User: What surface does my 85-residue minibinder cover on its target, a DUF943 domain-containing protein from Enterobacterales?

Target: MNNRLIVSIIAVASCGYLLWQYFTPAEIVAVHDEDTILVRNFPYFKNRQIAWWENNKDMIQREYGIPHKIEDNYYTVIIMDFGKGYRIDRGTDEDSDLLCFDKIPAEARCIEKKPRLWIMSSQNTGLFYR

Starting binder: SLQELIEELEELLRNAKKAQTREERRENRKAIDYVLYEIAPYLNDEQEEKLMELDGELKIPSKSSSKRGREEEIELIKEMLQIAR

The two are predicted to dock like this:
């Protein structure tokens, strides 16, 4: 009994941990410009990226108002990797490809260009991903 | 009419060429979205899908501070015009 109970507790805890790990989604770091989502730990494979969006899109709409839809189904959203985070545009050739968010009230307001997923919808095409 | 919408998109191309700040470029991109939405009923499904892909790609260079980003933005809008014309 005591040994079997201990083994069962460990097995349940291990399964709970694995399920928690499996369902731990990519982290949303910030949303900018009504159309851009910065993420950490975004899945590498496209099908998992799309699954993440489909599982989270209702929460994203409630929390951030994304997508900003022109009409019922017309919108575009881009998910960008946050990477090393916000940095300062130093004006060098190395910084020429930075993407900057001018509404951030700080000098460190640019990121490296790392797009991961485009979510696109229109009435005629329906929802599609790139 | 489609011709009026094409003329609006041509004006937005001119605005992209003369914009001086990233905020001006982002506002111009939002205007492009509205014009593309109105052009869409005139397009077949393949044309509209390509137009949406270009609109999505435009989000990246519209946020860039670089001359290359500005040139890429301008080229994307030119491609949109080629589809609509």
């Amino acid at each position: 009994m005591n040994n079997r109970l201990i083994v069962s507790i460990i097995a349940v805890a291990s399964c709970g941990y694995l399920l928690w790990q499996y369902f731990t989604p990519a982290e949303i770091v910030a949303v900018h410009d009504e159309d851009t989502i910065l993420v950490r730990n975004f899945p590498y494979f496209k099908n998992r990226q799309i699954a993440w969006w489909e599982n989270n899109k209702d929460m994203i709409q409630r929390e951030y108002g994304i997508p900003h839809k022109i009409e019922d189904n017309y919108y575009t959203v881009i998910i960008m990797d946050f990477g090393k985070g916000y940095r300062i545009d130093r004006g060098t050739d190395e910084d020429s490809d930075l993407l900057c968010f001018d509404k951030i009230p700080a000098e460190a307001r640019c990121i490296e260009k790392k797009p991961r997923l485009w979510i696109m919808s229109s009435q005629n095409t329906g929802l599609f991903y790139r | 009419s489609l011709q009026e919408l094409i003329e609006e998109l041509e004006e937005l191309l001119r605005n992209a060429k003369k914009a001086q700040t990233r905020e001006e470029r982002r506002e111009n991109r939002k205007a492009i979205d509205y014009v593309l939405y109105e052009i869409a009923p005139y397009l077949n499904d393949e044309q509209e899908e390509k137009l949406m892909e270009l609109d999505g790609e435009l989000k990246i260079p519209s946020k860039s501070s670089s001359k290359r980003g500005r040139e890429e933005e301008i080229e994307l809008i030119k491609e949109m015009l080629q589809i609509a014309r």

Model: It covers a face made largely of strands, where the target's Tyr74, Ile78, Met120 and Phe128 offer nonpolar surface among charged residues. Binder helices 2 and 3 supply most contacts. All structures and binding outcomes here are computed, not measured. Mutations always refer to the binder, and their contact partners belong to the target.

User: Tyr34 in helix 2 rests against Ile70, while Asp45 in helix 3 grazes Asn124 and Thr125. How does Y34H with D45P stack up against the start?

Model: Ahead in predicted binding, so it becomes the parent sequence for subsequent mutations. His34 has no steady contact, while Pro45 sits against Asn124. Proline may steady the start of helix 3, though either mutation could be responsible.

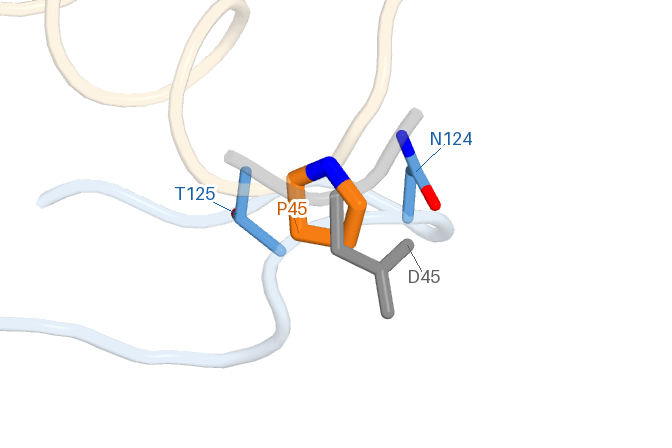
D45P near target Asn124 and Thr125, with the old side chain gray, the new one orange and target residues blue. Here and below, any dashes link polar atoms that lie close in one sampled model; the text goes by what most predictions agree on, which may be fewer bonds.

User: Ala40 in helix 2 brushes Asn124; Gln20 and Asp55 lack steady contacts. Do Q20R, A40S and D55N improve binding?

Model: No, predicted binding stays about the same, so the parent sequence stands. Ser40 only grazes Tyr74 and Asn124, and the other two remain unengaged.

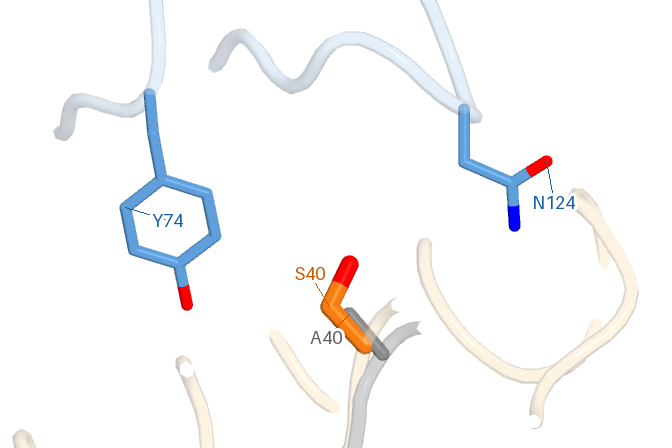
A40S near target Tyr74 and Asn124.

User: In helix 3, Met52 nestles among Tyr74, Met120, Ser121, Ser122 and Phe128, and Ile60 among Ile78, Met80, Leu99, Lys113 and Pro115. How does binding shift with M52E and I60V?

Model: Sharply downward in the prediction, and the variant cannot be placed reliably. Burying a charge at position 52 is a plausible cause, although shortening Ile60 may also cost packing.

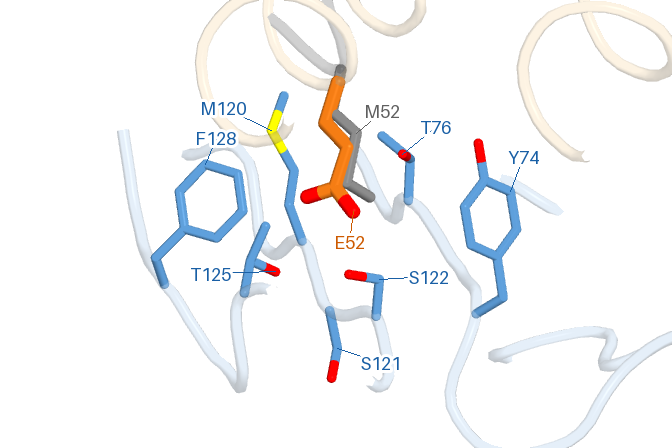
M52E overlaid on the earlier pose, near target Tyr74, Met120 and Phe128.

User: Also in helix 3, Glu49 touches Thr125 and Phe128 and pairs with Arg130, while Lys63 pairs with Asp89. Is E49R with K63G stronger, weaker or unchanged?

Model: Essentially unchanged, as modelled. Arg49 retains Phe128, and Gly63 makes backbone hydrogen bonds with Ser96 and Leu98. Binder Glu57 picks up Arg130, perhaps offsetting lost salt bridges.

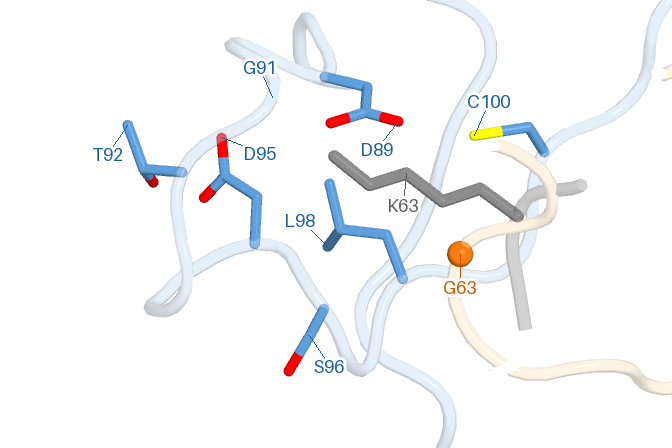
K63G near target Asp89, Ser96 and Leu98.

User: Tyr37 in helix 2 leans on Tyr74, Ala40 grazes Asn124, and Gln20 has no partner. Do Q20R, Y37A and A40S strengthen or weaken binding?

Model: They are predicted to weaken it. Ala37 meets Ile70 and Tyr74, while Ser40 and Arg20 add little. Binder Pro45 loses Asn124 and binder Lys63 loses its backbone bond to Leu98, which may contribute.

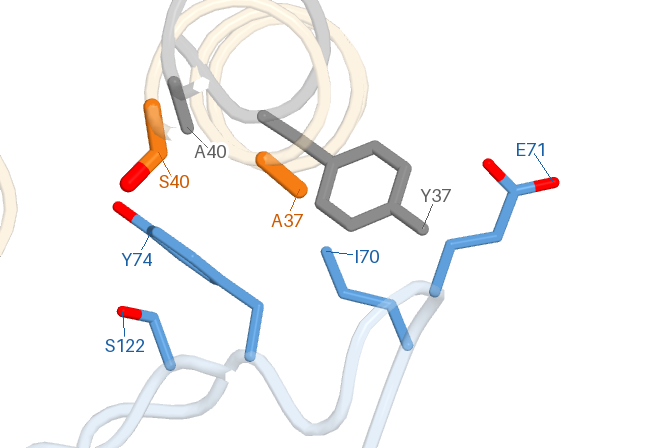
Y37A and A40S near target Ile70, Tyr74 and Ser122.

User: Tyr37 still leans on Tyr74, and Pro61 in helix 3 skims Leu98, Leu99 and Lys113. Should I expect Y37A with P61E to boost binding?

Model: Yes, a boost is predicted, making this the parent sequence. Ala37 again meets Ile70 and Tyr74, and Glu61 forms a salt bridge with Lys113 despite nearby target Asp97. Since Y37A also appears in the preceding variant, that bridge is a plausible, unproven explanation.

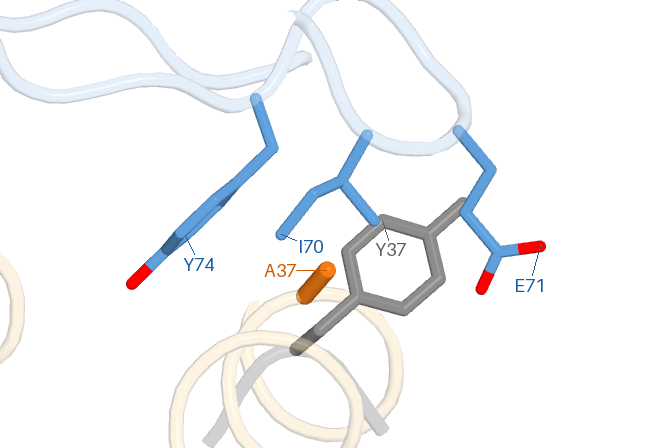
Y37A near target Ile70, Glu71 and Tyr74.

User: In helix 2, Arg22 pairs with Asp102 but lies near Arg109, and Ala37 touches Ile70 and Tyr74. How does R22N with A37L compare with the parent sequence?

Model: Roughly level in predicted binding. Asn22 still touches Asp102, and Leu37 adds Glu71. Binder Arg26 takes over the salt bridge, possibly compensating.

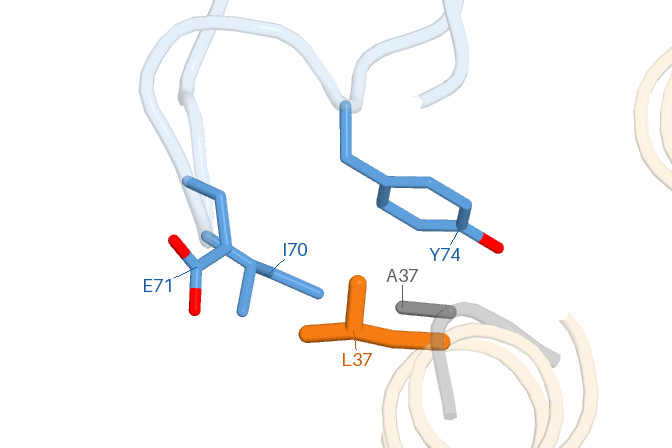
A37L near target Ile70, Glu71 and Tyr74.

User: Binder Asp33 and His34 both touch Ile70, and Glu49 meets Thr125, Phe128 and Arg130. Do D33L, H34K and E49L make it bind better?

Model: No, it is predicted to bind worse. Leu33 moves to Tyr74, Lys34 disengages and Leu49 keeps only Phe128, which binder Met52 no longer touches. Reduced packing on Ile70 and Phe128 may be the cost.

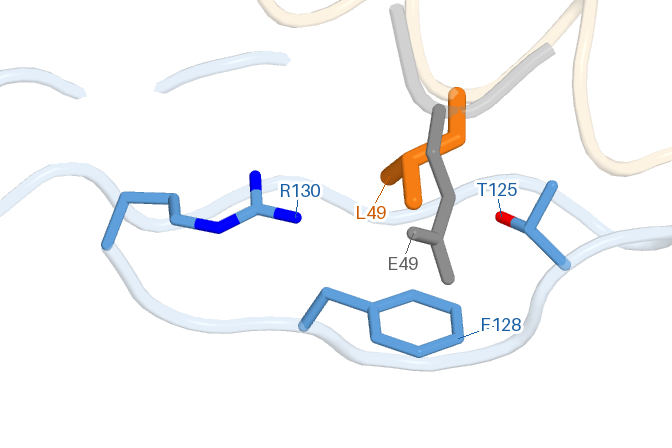
E49L near target Thr125, Phe128 and Arg130.

User: Leu36 in helix 2 grazes Tyr74, and Lys67 in helix 4 makes a backbone hydrogen bond to Asp93. Does binding shift with L36A and K67E?

Model: No appreciable shift is predicted. Ala36 still grazes Tyr74 and Glu67 has no steady partner, suggesting neither original side chain contributes much here.

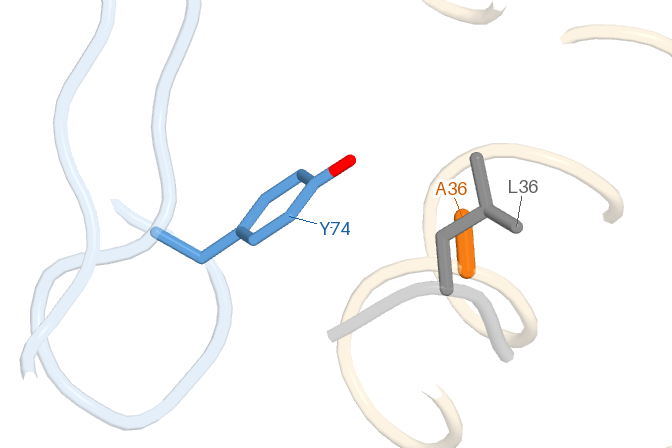
L36A near target Tyr74.

User: Ala40 touches Tyr74, Glu48 in helix 3 hydrogen-bonds to Ser122 and Asn124, and Lys63 now pairs with target Asp33 and Asp35. How would you sort A40S, E48F and K63G together: stronger, weaker or no change?

Model: Stronger, by prediction, and this becomes the parent sequence. Phe48 lies against Tyr74, Ser122, Asn124 and Thr125. Ser40 hydrogen-bonds to Asp72 and, through its backbone, Asn124, while Gly63 keeps a backbone bond with Cys100. A ring is probably easier to bury beside target Tyr74 than a carboxylate, though the mutations may cooperate.

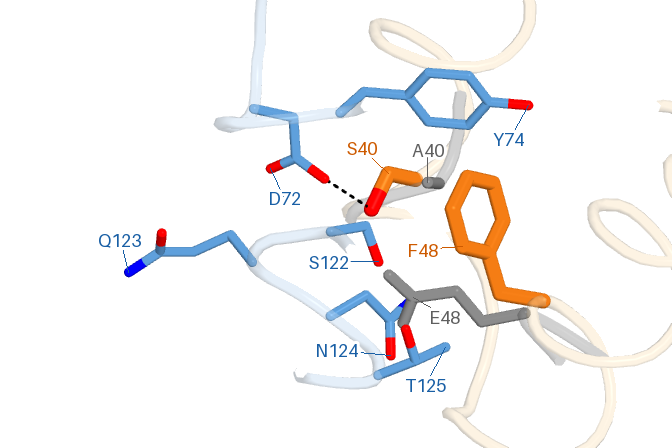
E48F and A40S near target Asp72, Tyr74, Ser122 and Asn124.

User: Glu38 in helix 2 sits near the similarly charged Glu71, and Glu57 in helix 3 brushes Trp118. Does E38V with E57D strengthen or weaken binding?

Model: Neither; predicted binding holds about steady. Val38 touches Glu71 and Asp57 pairs with Arg130. Binder Glu49 and Glu53 lose their bridges to that arginine, so the changes may cancel.

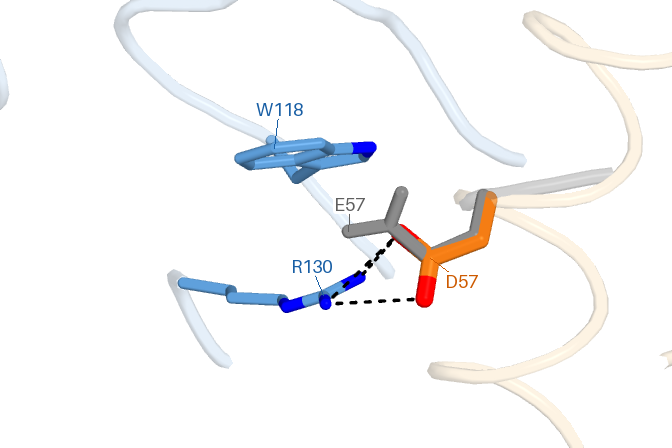
E57D near target Trp118 and Arg130.

User: Ile60 fits against Met80, Lys113 and Pro115, and Gly63 bonds to the backbone of Cys100. Should I expect a boost from I60W with G63S?

Model: No, expect a decline. Trp60 reaches Leu99 and Trp118 but leaves Met80, while Ser63 keeps the backbone bond. Binder Gly56 and Ser64 lose hydrogen bonds, suggesting that added bulk displaces this stretch.

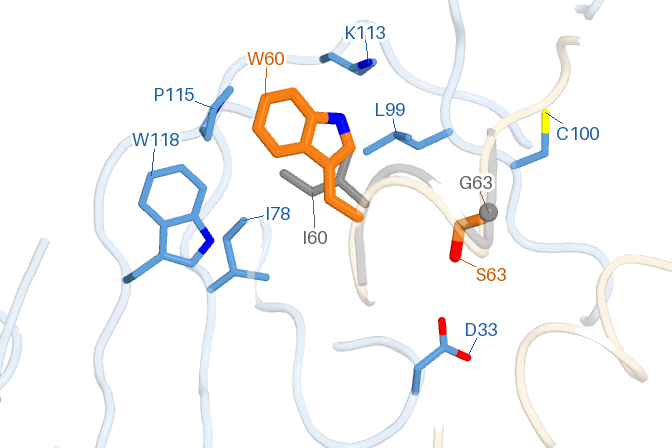
I60W and G63S near target Leu99, Cys100, Lys113 and Trp118.

User: His34 contacts Ile70 and Glu71, Asp55 hydrogen-bonds to Tyr74, and loop residue Ser65 bonds to the backbone of Leu98. How do H34L, D55K and S65K stack up?

Model: Behind the parent sequence in predicted binding. Lys55 keeps the Tyr74 bond, but Leu34 disengages and Lys65 leaves Leu98 to sit near Arg109. Lost loop anchoring and charge repulsion are plausible causes.

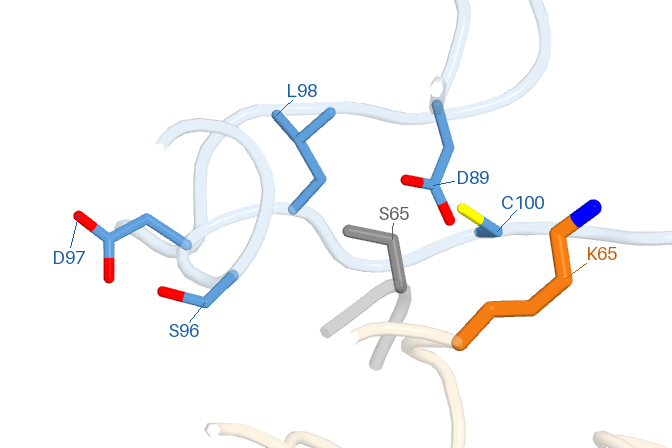
S65K near target Asp89, Asp97 and Leu98.

User: Loop residue Leu43 bonds through its backbone to Asn124, which Pro45 grazes, and Glu49 pairs with Arg130. Do L43I, P45S and E49K help binding?

Model: No, computed binding stays about the same. Ile43 keeps the bond, Ser45 touches Asn124, and Lys49 retains packing against Thr125 and Phe128. The salt bridge from position 49 seems dispensable.

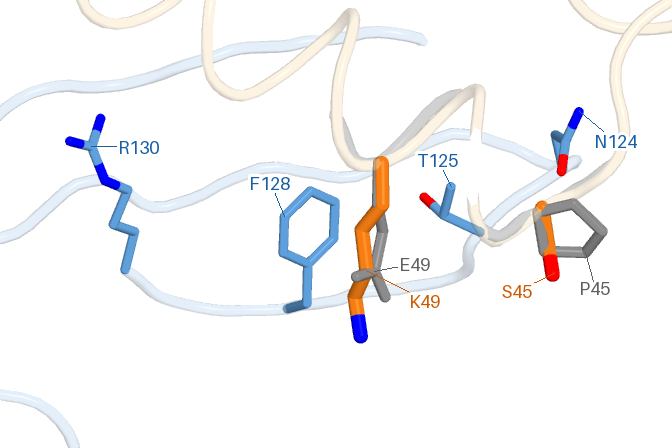
E49K and P45S near target Asn124, Thr125, Phe128 and Arg130.

User: Arg29 in helix 2 pairs with Asp35, and Met52 sits among Tyr74, Met120 and Phe128. How does binding shift, if at all, with R29N and M52H?

Model: It hardly shifts in the prediction. Asn29 loses contact, but His52 keeps most of the packing and hydrogen-bonds to Thr76 and the Tyr75 backbone, probably offsetting the cost of burying polar atoms.

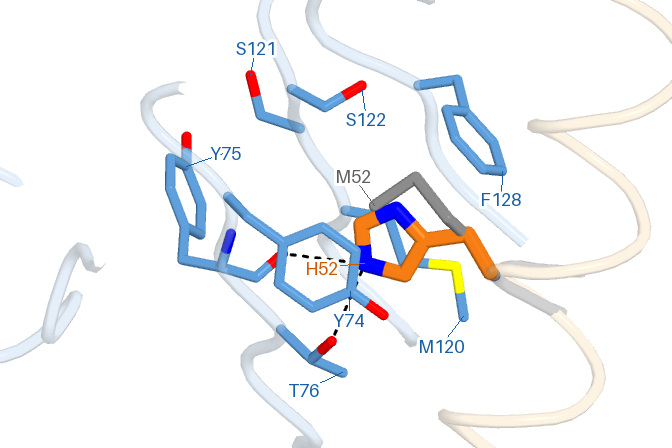
M52H near target Tyr74, Tyr75, Thr76 and Met120.

User: Ala37 touches Ile70, Glu71 and Tyr74, and Glu38 lies near Glu71. Which bin fits A37F with E38S: stronger, weaker or no change?

Model: No change is predicted. Phe37 trades Ile70 for Asp72, and Ser38 has no steady contact. Any relief from repulsion may be balanced by losses elsewhere along helix 2.

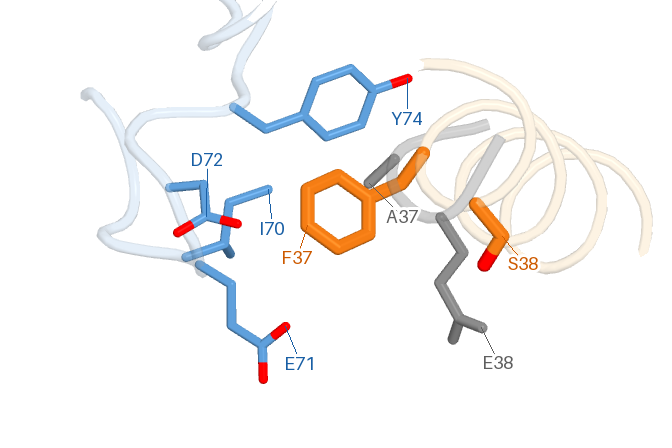
A37F and E38S near target Ile70, Glu71, Asp72 and Tyr74.

User: Met52 occupies its patch by Tyr74, Met120 and Phe128, while loop residue Ser64 hydrogen-bonds to Asp97 and Lys113. Would M52Q with S64G strengthen or weaken binding?

Model: Neither, as modelled. Gln52 keeps Tyr74 and Phe128 and hydrogen-bonds to Ser122, Thr125 and the Ser121 backbone. Those bonds may compensate for Gly64, which only skims the target.

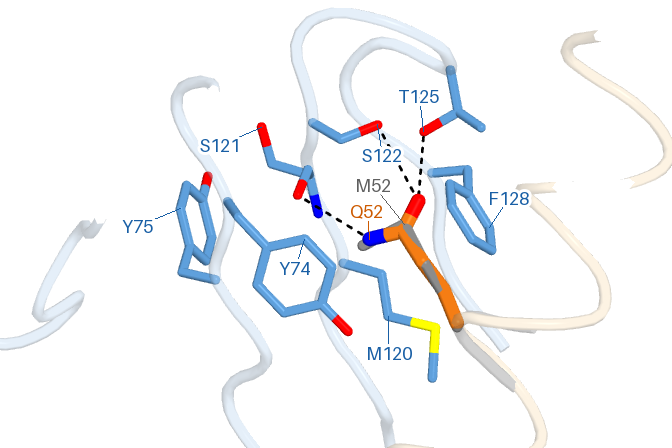
M52Q near target Tyr74, Ser121, Ser122 and Thr125.

User: Leu43 has its backbone bond to Asn124, and Ser64 its bonds to Asp97 and Lys113. Is a boost likely from L43I with S64F?

Model: No, a decline is predicted. Ile43 keeps its bond, but Phe64 finds no steady partner. Variants containing L43I or S64G come out level, so the ring's bulk in this loop is the likelier problem.

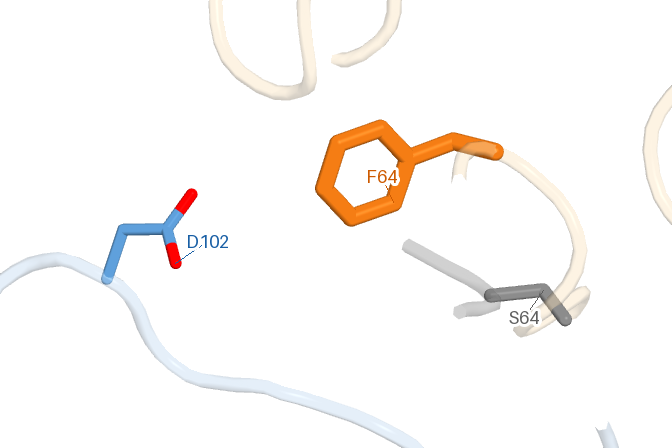
S64F near target Asp102, with the old binder overlaid on the new pose.

User: Leu36 touches Tyr74, Gly56 in helix 3 makes a backbone bond to Trp118, and Arg68 in helix 4 is unengaged. How do L36F, G56I and R68Y compare with the parent sequence?

Model: Roughly level in predicted binding. Phe36 keeps Tyr74, Tyr68 grazes Asp97, and Ile56 reaches Thr76, Ile78, Trp118 and Met120. The extra packing may be offset by losing the backbone bond and binder Ile60's contact with Met80.

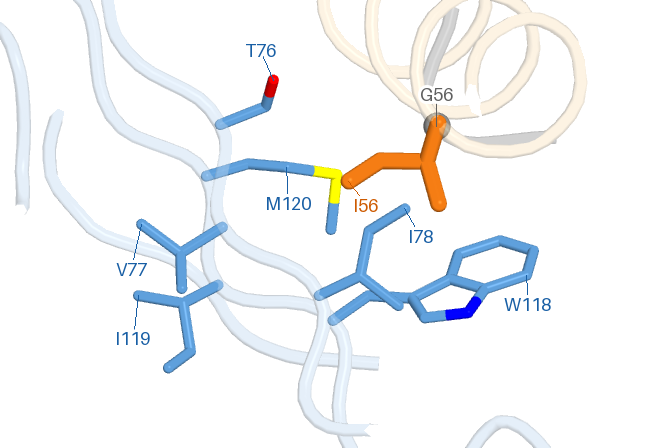
G56I near target Thr76, Ile78, Trp118 and Met120.

User: Which design comes out best overall?

Model: The one carrying Y34H, Y37A, A40S, D45P, E48F, P61E and K63G. It has a confidently modelled interface and is predicted to bind far better than the start.

Final binder: SLQELIEELEELLRNAKKAQTREERRENRKAIDHVLAEISPYLNPEQFEKLMELDGELKIESGSSSKRGREEEIELIKEMLQIAR

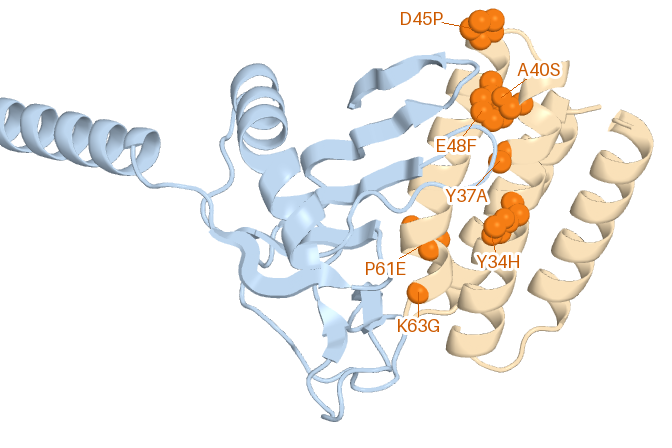
The final complex, with the target pale blue, the binder pale orange and side chains that differ from the start as orange spheres.

User: What does this target want from a binder?

Model: The predictions favor uncharged packing from helix 3, although every variant combines mutations, so individual preferences are inferred. Binder Phe48 and Met52 cover the patch around target Tyr74, Met120 and Phe128. Position 52 also tolerates histidine or glutamine, which find hydrogen bonds there. Position 60 suits a medium-sized nonpolar side chain, isoleucine, against target Met80 and Pro115.

Around that core, they favor binder His34 by target Ile70 and Glu71, Ser40 bonding to target Asp72, and Glu61 pairing with target Lys113. Small residues at binder positions 63 to 65 suit backbone bonding to target Leu98 and Cys100, while positions 37 and 49 accept varied side chains. The predictions argue against a negative charge at 52, resizing Ile60, stripping His34 of its contacts, or placing large side chains at 64 and 65.